# Antibody variants against bacterial 4a-hydroxytetrahydrobiopterin dehydratase

Target sequence: MDKLTEEQINESMSSLPGWKHESGSIKKVFKTSSYPASMGFVTAIGGYCQKRNHHPDYILMKFKEVEVSFSTHSAGGITENDIEIARDLEKIPI

Starting Fv, with heavy (HC) and light (LC) chains each numbered sequentially: VH: QVQLVQSGAEVKKPGASVKVSCKASGYTFANYALHWVRQAPGQGLEWMGYIHPKYRETKYNEKFKGKATMTSDTSASTAYMELSSLRSDDTAVYYCARLALGPNSEEYWGQGTTVTVSS VL: DIVMTQSPSTLSASVGDRVTITCKASQSVADYLAWYQQKPGKAPKLLISDATNLESGVPSRFSGSGSGTEFTLTISSLQPDDFATYFCQQYYSYPLTFGQGTKLEIK

Predicted starting complex, target first:
Amino acid sequence: MDKLTEEQINESMSSLPGWKHESGSIKKVFKTSSYPASMGFVTAIGGYCQKRNHHPDYILMKFKEVEVSFSTHSAGGITENDIEIARDLEKIPI
Amino acid sequence: QVQLVQSGAEVKKPGASVKVSCKASGYTFANYALHWVRQAPGQGLEWMGYIHPKYRETKYNEKFKGKATMTSDTSASTAYMELSSLRSDDTAVYYCARLALGPNSEEYWGQGTTVTVSS
Amino acid sequence: DIVMTQSPSTLSASVGDRVTITCKASQSVADYLAWYQQKPGKAPKLLISDATNLESGVPSRFSGSGSGTEFTLTISSLQPDDFATYFCQQYYSYPLTFGQGTKLEIK
Repeated sequence: MDKLTEEQINESMSSLPGWKHESGSIKKVFKTSSYPASMGFVTAIGGYCQKRNHHPDYILMKFKEVEVSFSTHSAGGITENDIEIARDLEKIPI
Repeated sequence: QVQLVQSGAEVKKPGASVKVSCKASGYTFANYALHWVRQAPGQGLEWMGYIHPKYRETKYNEKFKGKATMTSDTSASTAYMELSSLRSDDTAVYYCARLALGPNSEEYWGQGTTVTVSS
Repeated sequence: DIVMTQSPSTLSASVGDRVTITCKASQSVADYLAWYQQKPGKAPKLLISDATNLESGVPSRFSGSGSGTEFTLTISSLQPDDFATYFCQQYYSYPLTFGQGTKLEIK
């Protein structure tokens, strides 16, 4: 599993709206309509991550926001696994 | 040097279809999403969707589902957009673009393809 | 869909003037906001990304500010090359949406 170069990350993120690459991770803040919607969204994220056996650096749930951060620790950076889970998360209705 | 070169202007009758091409050069075609954006005469810009060849993924603005079909041919480094059942309000300039979606990437636009639908 | 609303729709100004264009989003887009310039017969040109980041090659008289739901594009001293139509665009979520445009005309 290969660490992506900065150019490869930019290529892969060319269809991922609102994602940022910073500090060796890719991150997005998702806005939700309510606290229960935030809880439901966090649960859905957990399901997708478990299905892929790839888990975030963290999930930070606020009242109407959920921030996620992904990297691949064994590669020391961003891999295709991080990109693919980000694409899965964009499919979750909120 | 990146270029997006689109097919020439089209004049069509209502009910016909049209297929606009966007040929990419200067980068690895499969690795970037290509977005389609339209602009009706004297109007603003409307995002229609994208195709990402590497991920074999299309995403459509709901407004254009059933109207637009986006495809690509990686061996020809070319994206296509077909518009079906044309109406006069489909008259517009259609752009393909490699959108940056942030400060870390360069953005490139095709020259636009004018599609005119008239009786 | 996130609606982007620009004001004014048309702006008349003279070379050397300072102008501002406002863009309002129907819900927060955080900082995921771009500004474009478009001249007749040409594709749009990206000026500013992430609300405030000036793109390479864009003159420093252009600046962006704001976050969340309200954003401003400022041109500090108009030049003849700046007479064009300006659009804001959010890229926080799909569908990507543009403001309706602000036409900047010579007074």

All structures and effects on binding described here are computed predictions, not laboratory measurements.

## 1. HC 54 and LC 92

What happens with leucine in place of HC Lys54 and phenylalanine in place of LC Tyr92?

The variant is predicted to bind worse than the starting design, which remains the reference. Lys54 forms a salt bridge with target Glu80, and Tyr92 hydrogen-bonds to the backbone of target Val29 and Lys31. Neither new side chain can make such bonds, but the modelled pose is too uncertain to confirm that explanation.

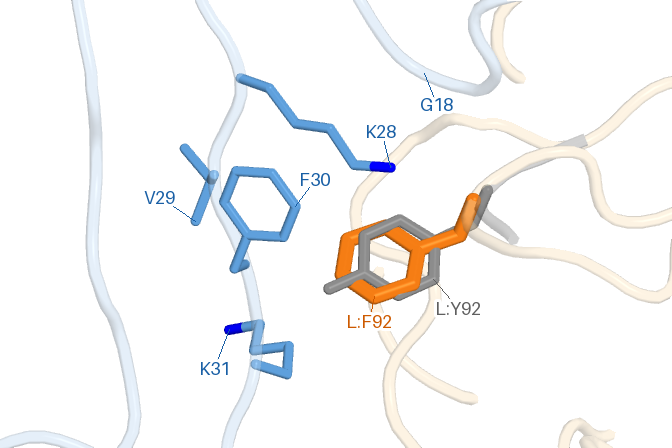
Phenylalanine (orange) in place of LC Tyr92 (gray), with target Lys28 through Lys31 (blue). Here and below, any dashes link polar atoms that lie close in one sampled model; only those that persist from model to model count as bonds in the text.

## 2. HC 102

How does leucine fare in place of HC Gly102?

It is predicted to bind far more tightly and becomes the reference. Glycine makes no stable contact, whereas leucine reaches from CDR-H3 to target Asn10 and Met13, and HC Leu101 adds contact with target Ser14. In this background, extra packing plausibly outweighs losses such as the backbone bond from HC Asn104 to target Asn10.

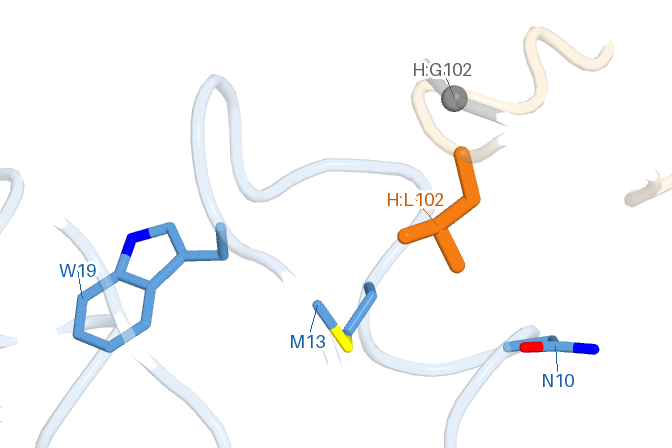
Leucine in place of HC Gly102, with target Asn10, Met13 and Trp19.

## 3. LC 32 and 93

What about phenylalanine in place of LC Tyr32, with valine in place of LC Ser93?

The calculation strongly favors the pair, and both are kept. Position 32 gives up a hydrogen bond to the target Gly18 backbone but now lies against target Trp19 and Lys20 as well. LC Asp31 and Asp50 gain salt bridges to that lysine. Valine only grazes the target, though neither mutation can be credited alone.

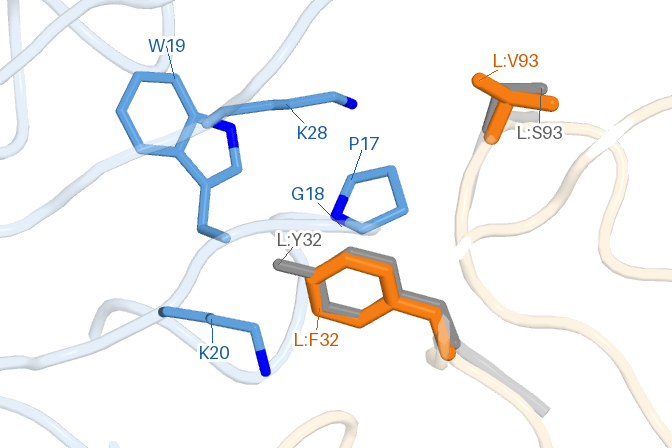
Phenylalanine and valine in place of LC Tyr32 and Ser93, with target Pro17 through Lys20 and Lys28.

## 4. HC 102 and LC 91

What follows from serine in place of HC Leu102 and histidine in place of LC Tyr91?

Predicted binding is about the same, so the reference stands. Serine trades packing for a hydrogen bond to target Asn10, perhaps an even exchange. Histidine preserves the bond to target Gly18, which joins two backbones.

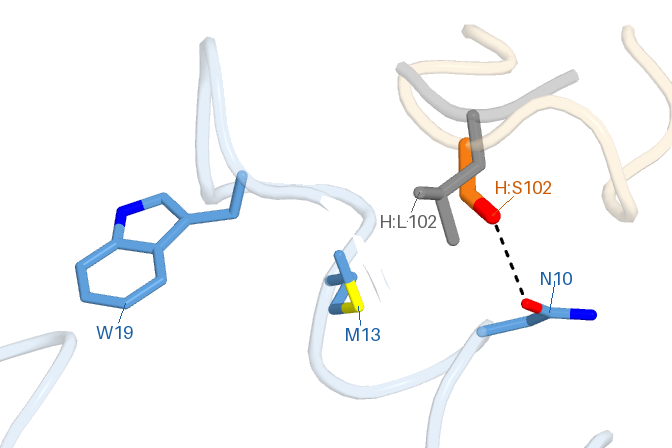
Serine in place of HC Leu102, with target Asn10, Met13 and Trp19.

## 5. LC 55

What does glutamine do in place of LC Glu55?

The calculation has no clear preference, and the reference stays. Neither residue steadily touches the target. The salt bridge from LC Asp50 to target Lys20 disappears, suggesting that it is dispensable.

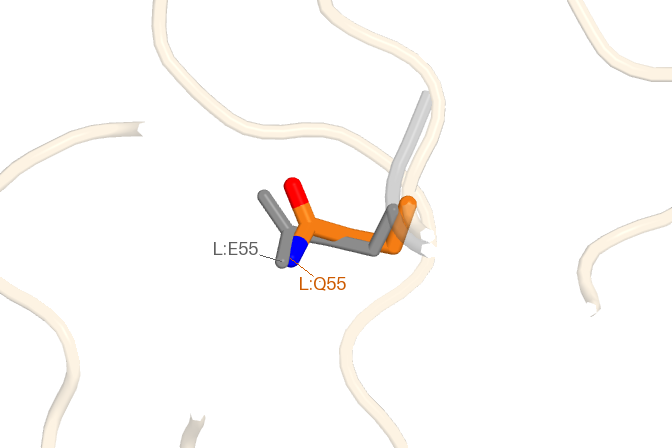
Glutamine in place of LC Glu55, with no target residue close enough to show.

## 6. LC 32

How does leucine perform in place of LC Phe32?

This variant is predicted to bind far more weakly and is dropped. Leucine still meets target Gly18 and Lys20 but loses Trp19. A broad, flat ring probably covers this stretch better than a branched side chain.

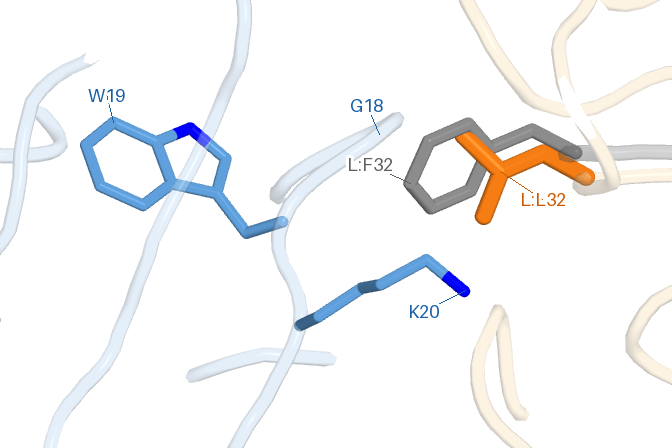
Leucine in place of LC Phe32, with target Gly18, Trp19 and Lys20.

## 7. HC 57 and 99

What results from serine in place of HC Glu57 and proline in place of HC Leu99?

The pair is strongly disfavored by the calculation and set aside. Serine reduces a salt bridge with target Arg87 to a hydrogen bond. Proline, like leucine, only brushes target Ser14, but may constrain CDR-H3. Either change could be responsible.

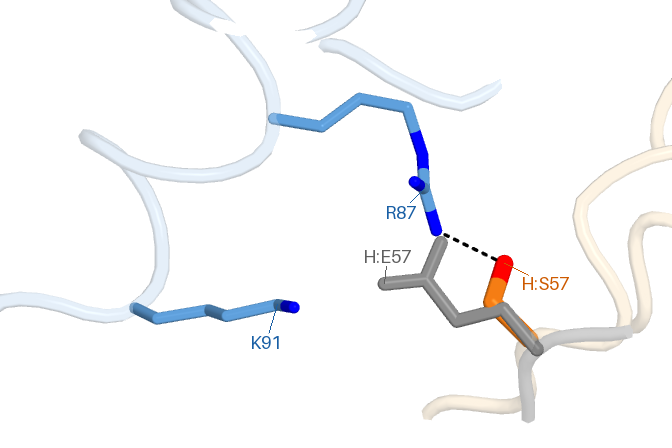
Serine in place of HC Glu57, with target Arg87 and Lys91.

## 8. LC 92 and 93

What if phenylalanine stands in place of LC Tyr92 and alanine in place of LC Val93?

The variant is predicted to bind worse, and neither is kept. Phenylalanine still rests on target Lys31, but the hydrogen bonds to target Lys28, Val29 and Lys31 vanish. The missing hydroxyl is a likely cause, although alanine also loses a faint contact with target Lys28.

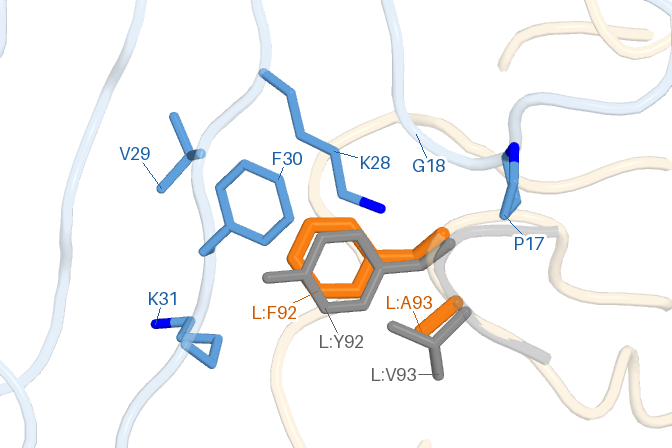
Phenylalanine and alanine in place of LC Tyr92 and Val93, with target Pro17 and Lys28 through Lys31.

## 9. HC 99 and LC 30

How do isoleucine in place of HC Leu99 and leucine in place of LC Ala30 fare?

This variant is predicted to bind better and becomes the reference. Leucine reaches target Val29, a hydrophobic contact that alanine lacks. Position 99 still only skims target Ser14, but nearby contacts shift: HC Leu101 gains target Leu16, HC Leu102 exchanges target Asn10 for Lys20, and HC Asn104 bonds to target Glu6. Both mutations may contribute.

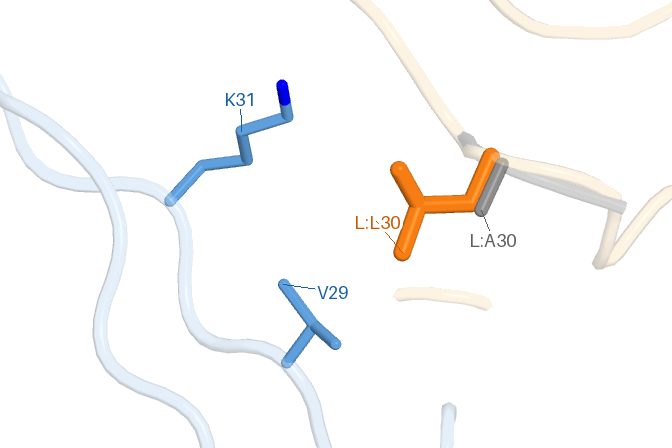
Leucine in place of LC Ala30, with target Val29 and Lys31.

## 10. HC 52 and 104

What comes of leucine in place of HC His52 and tyrosine in place of HC Asn104?

Predicted binding hardly moves, and the reference holds. Position 52 loses its hydrogen bond to the target Glu11 backbone, position 104 its bond to target Glu6, and HC Tyr55 its hold on target Ser12. The contacts do not explain this tolerance.

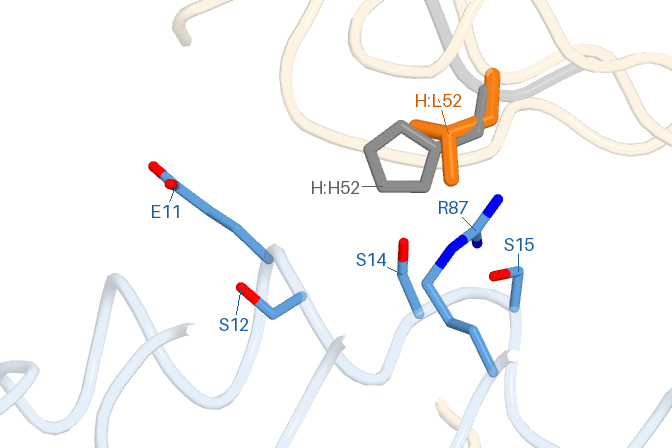
Leucine in place of HC His52, with target Glu11, Ser15 and Arg87.

## 11. HC 31 and 105

What about serine in place of HC Asn31 and aspartate in place of HC Ser105?

The calculation rates this level with the reference, which stays. Serine keeps the packing against target Glu11 without the hydrogen bond, so that bond may matter little. Aspartate touches target Asn10 just as its predecessor does.

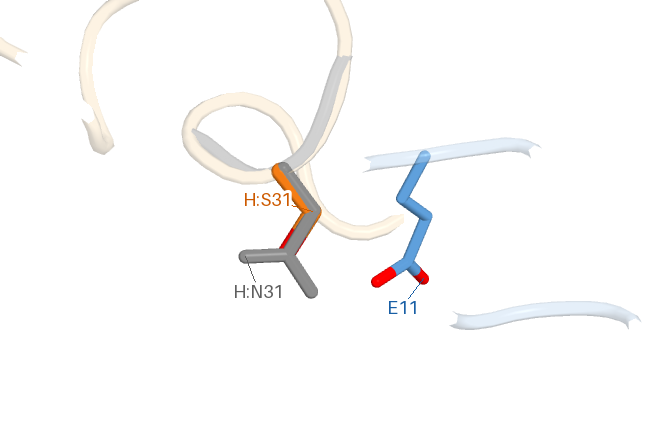
Serine in place of HC Asn31, with target Glu11.

## 12. HC 31 and 102

What is the effect of phenylalanine in place of HC Asn31 and glycine in place of HC Leu102?

Binding is predicted to be similar, and neither is adopted. Phenylalanine contacts target Glu11 without hydrogen bonding, while glycine forfeits target Met13 and Lys20. Given variant 2, this is surprising. The new ring or a restored backbone bond from HC Asn104 to target Asn10 may compensate, or leucine may matter less in this background.

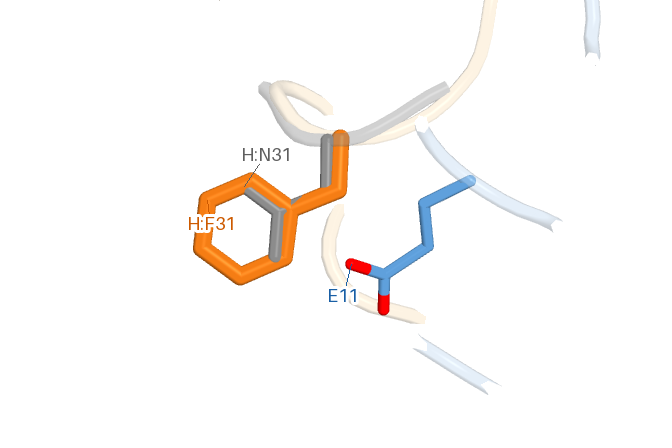
Phenylalanine in place of HC Asn31, with target Glu11.

## 13. HC 33 and LC 92

How does threonine fare in place of both HC Ala33 and LC Tyr92?

The variant is predicted to bind far worse and is discarded. Position 92 retains only its backbone bond to target Lys28. Thr33 adds a hydrogen bond to target Ser14, but HC His35, His52 and Tyr55 each lose one to the target, possibly through crowding. The two effects cannot be separated.

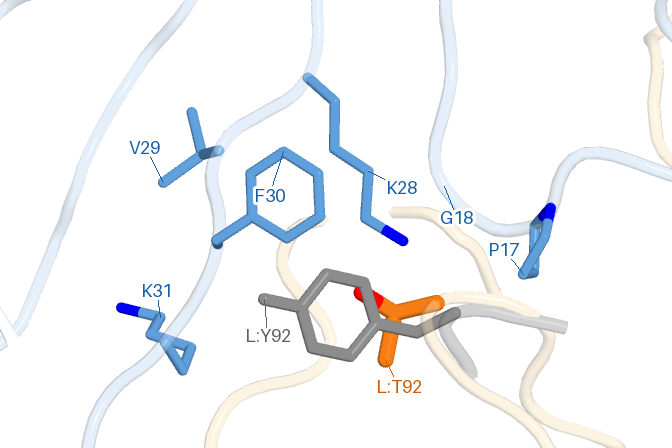
Threonine in place of LC Tyr92, with target Lys28 through Lys31.

## 14. HC 104

What does proline do in place of HC Asn104?

Predicted binding is essentially unchanged, as is the reference. The hydrogen bond to target Glu6 goes, while HC Leu102 picks up target His21. As in variant 10, that bond appears optional.

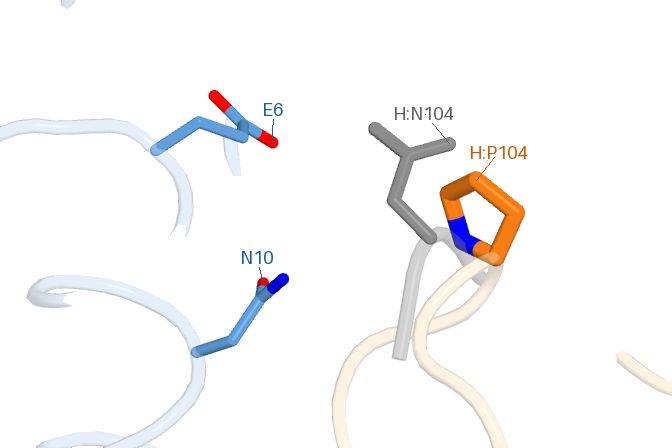
Proline in place of HC Asn104, with target Glu6 and Asn10.

## 15. LC 91

What happens with phenylalanine in place of LC Tyr91?

It is neither favored nor disfavored by the calculation, so tyrosine stays. The bond to target Gly18 persists, presumably because it uses the main chain and needs no hydroxyl.

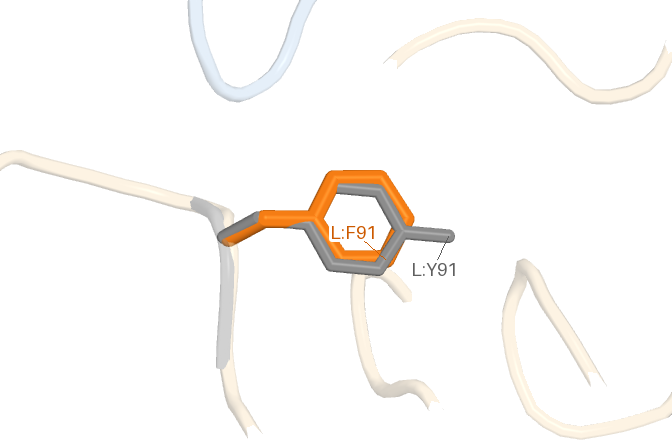
Phenylalanine in place of LC Tyr91, with no target residue near enough to draw.

## 16. HC 55 and LC 28

What follows from glutamate in place of HC Tyr55 and glutamine in place of LC Ser28?

The variant is predicted to bind more weakly and is not kept. Glutamate gains a salt bridge to target Arg87 but abandons target Ser12 and Glu80. HC Lys54 also loses its bridge to Glu80, perhaps because the new charge disturbs it. Glutamine settles against target Lys31 while LC Tyr92 loses that packing, so either site could carry the cost.

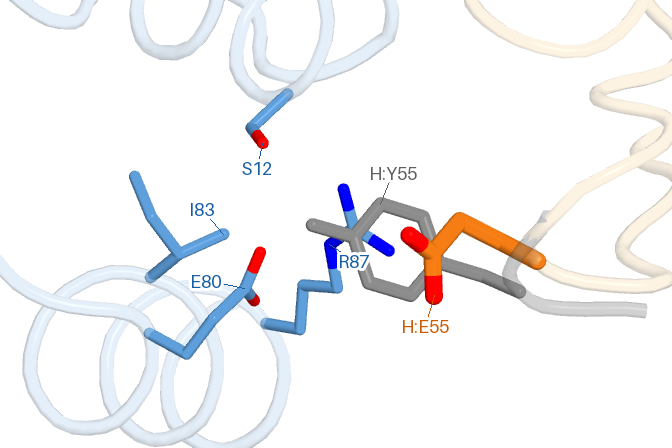
Glutamate in place of HC Tyr55, with target Ser12, Glu80 and Arg87.

## 17. HC 57 and LC 91

How do aspartate in place of HC Glu57 and histidine in place of LC Tyr91 perform?

The calculation finds little difference, and the reference remains. The shorter acid still pairs with target Arg87, and histidine keeps the backbone bond to target Gly18. Charge seems to matter more than length at position 57.

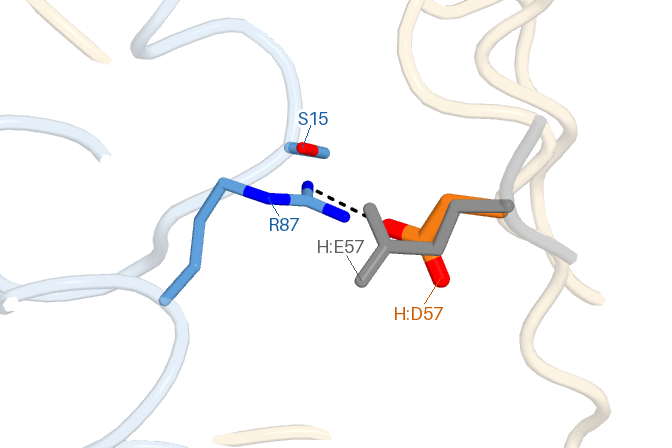
Aspartate in place of HC Glu57, with target Ser15 and Arg87.

## 18. LC 92

What about tryptophan in place of LC Tyr92?

It is disfavored by the calculation, so tyrosine remains. Tryptophan bonds to the target Val29 backbone and lies against target Lys31, but loses the hydrogen bonds to target Lys28 and Lys31. The larger ring apparently cannot reproduce tyrosine's geometry along this strand.

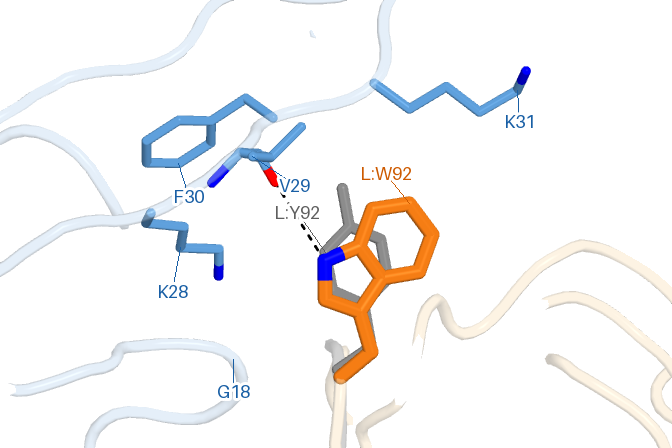
Tryptophan in place of LC Tyr92, with target Lys28 through Lys31.

## What the predictions favor

Variant 9 is the best overall and is predicted to bind far better than the start, with a confidently modelled interface. It carries HC Ile99 and Leu102 with LC Leu30, Phe32 and Val93.

Its sequence: VH: QVQLVQSGAEVKKPGASVKVSCKASGYTFANYALHWVRQAPGQGLEWMGYIHPKYRETKYNEKFKGKATMTSDTSASTAYMELSSLRSDDTAVYYCARIALLPNSEEYWGQGTTVTVSS VL: DIVMTQSPSTLSASVGDRVTITCKASQSVLDFLAWYQQKPGKAPKLLISDATNLESGVPSRFSGSGSGTEFTLTISSLQPDDFATYFCQQYYVYPLTFGQGTKLEIK

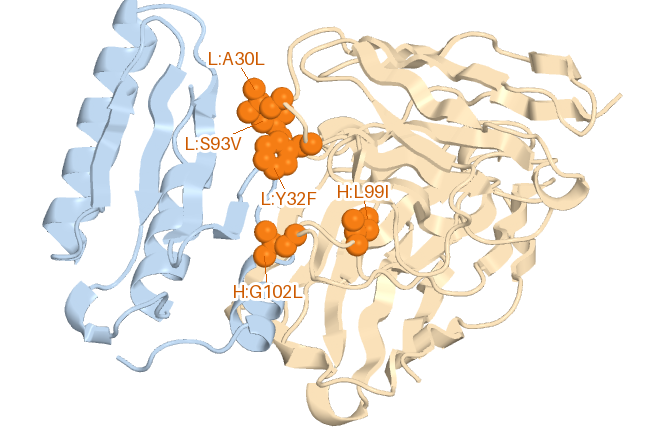
The final complex, with the target pale blue, the binder pale orange and side chains that differ from the start as orange spheres.

In the light chain, the predictions favor phenylalanine at LC 32 against target Gly18 through Lys20, and tyrosine at LC 92 along target Lys28 through Lys31. Single mutations support both preferences. A hydrophobic LC 30 beside target Val29 also looks useful, though it appears only in a paired change.

In the heavy chain, paired mutations suggest a small HC 33 by target Ser14, lysine at HC 54 and tyrosine at HC 55 by target Glu80, and an acid at HC 57 facing target Arg87. Leucine at HC 102, against target Met13, is strongly favored at first but replaceable in later combinations.

HC 31, 52, 104 and 105 and LC 55 and 91 tolerate the substitutions tried. The predictions argue against losing the ring at LC 32 or replacing LC Tyr92 and, less certainly, against enlarging HC 33, placing proline at HC 99 or breaking the salt bridges to target Glu80 and Arg87.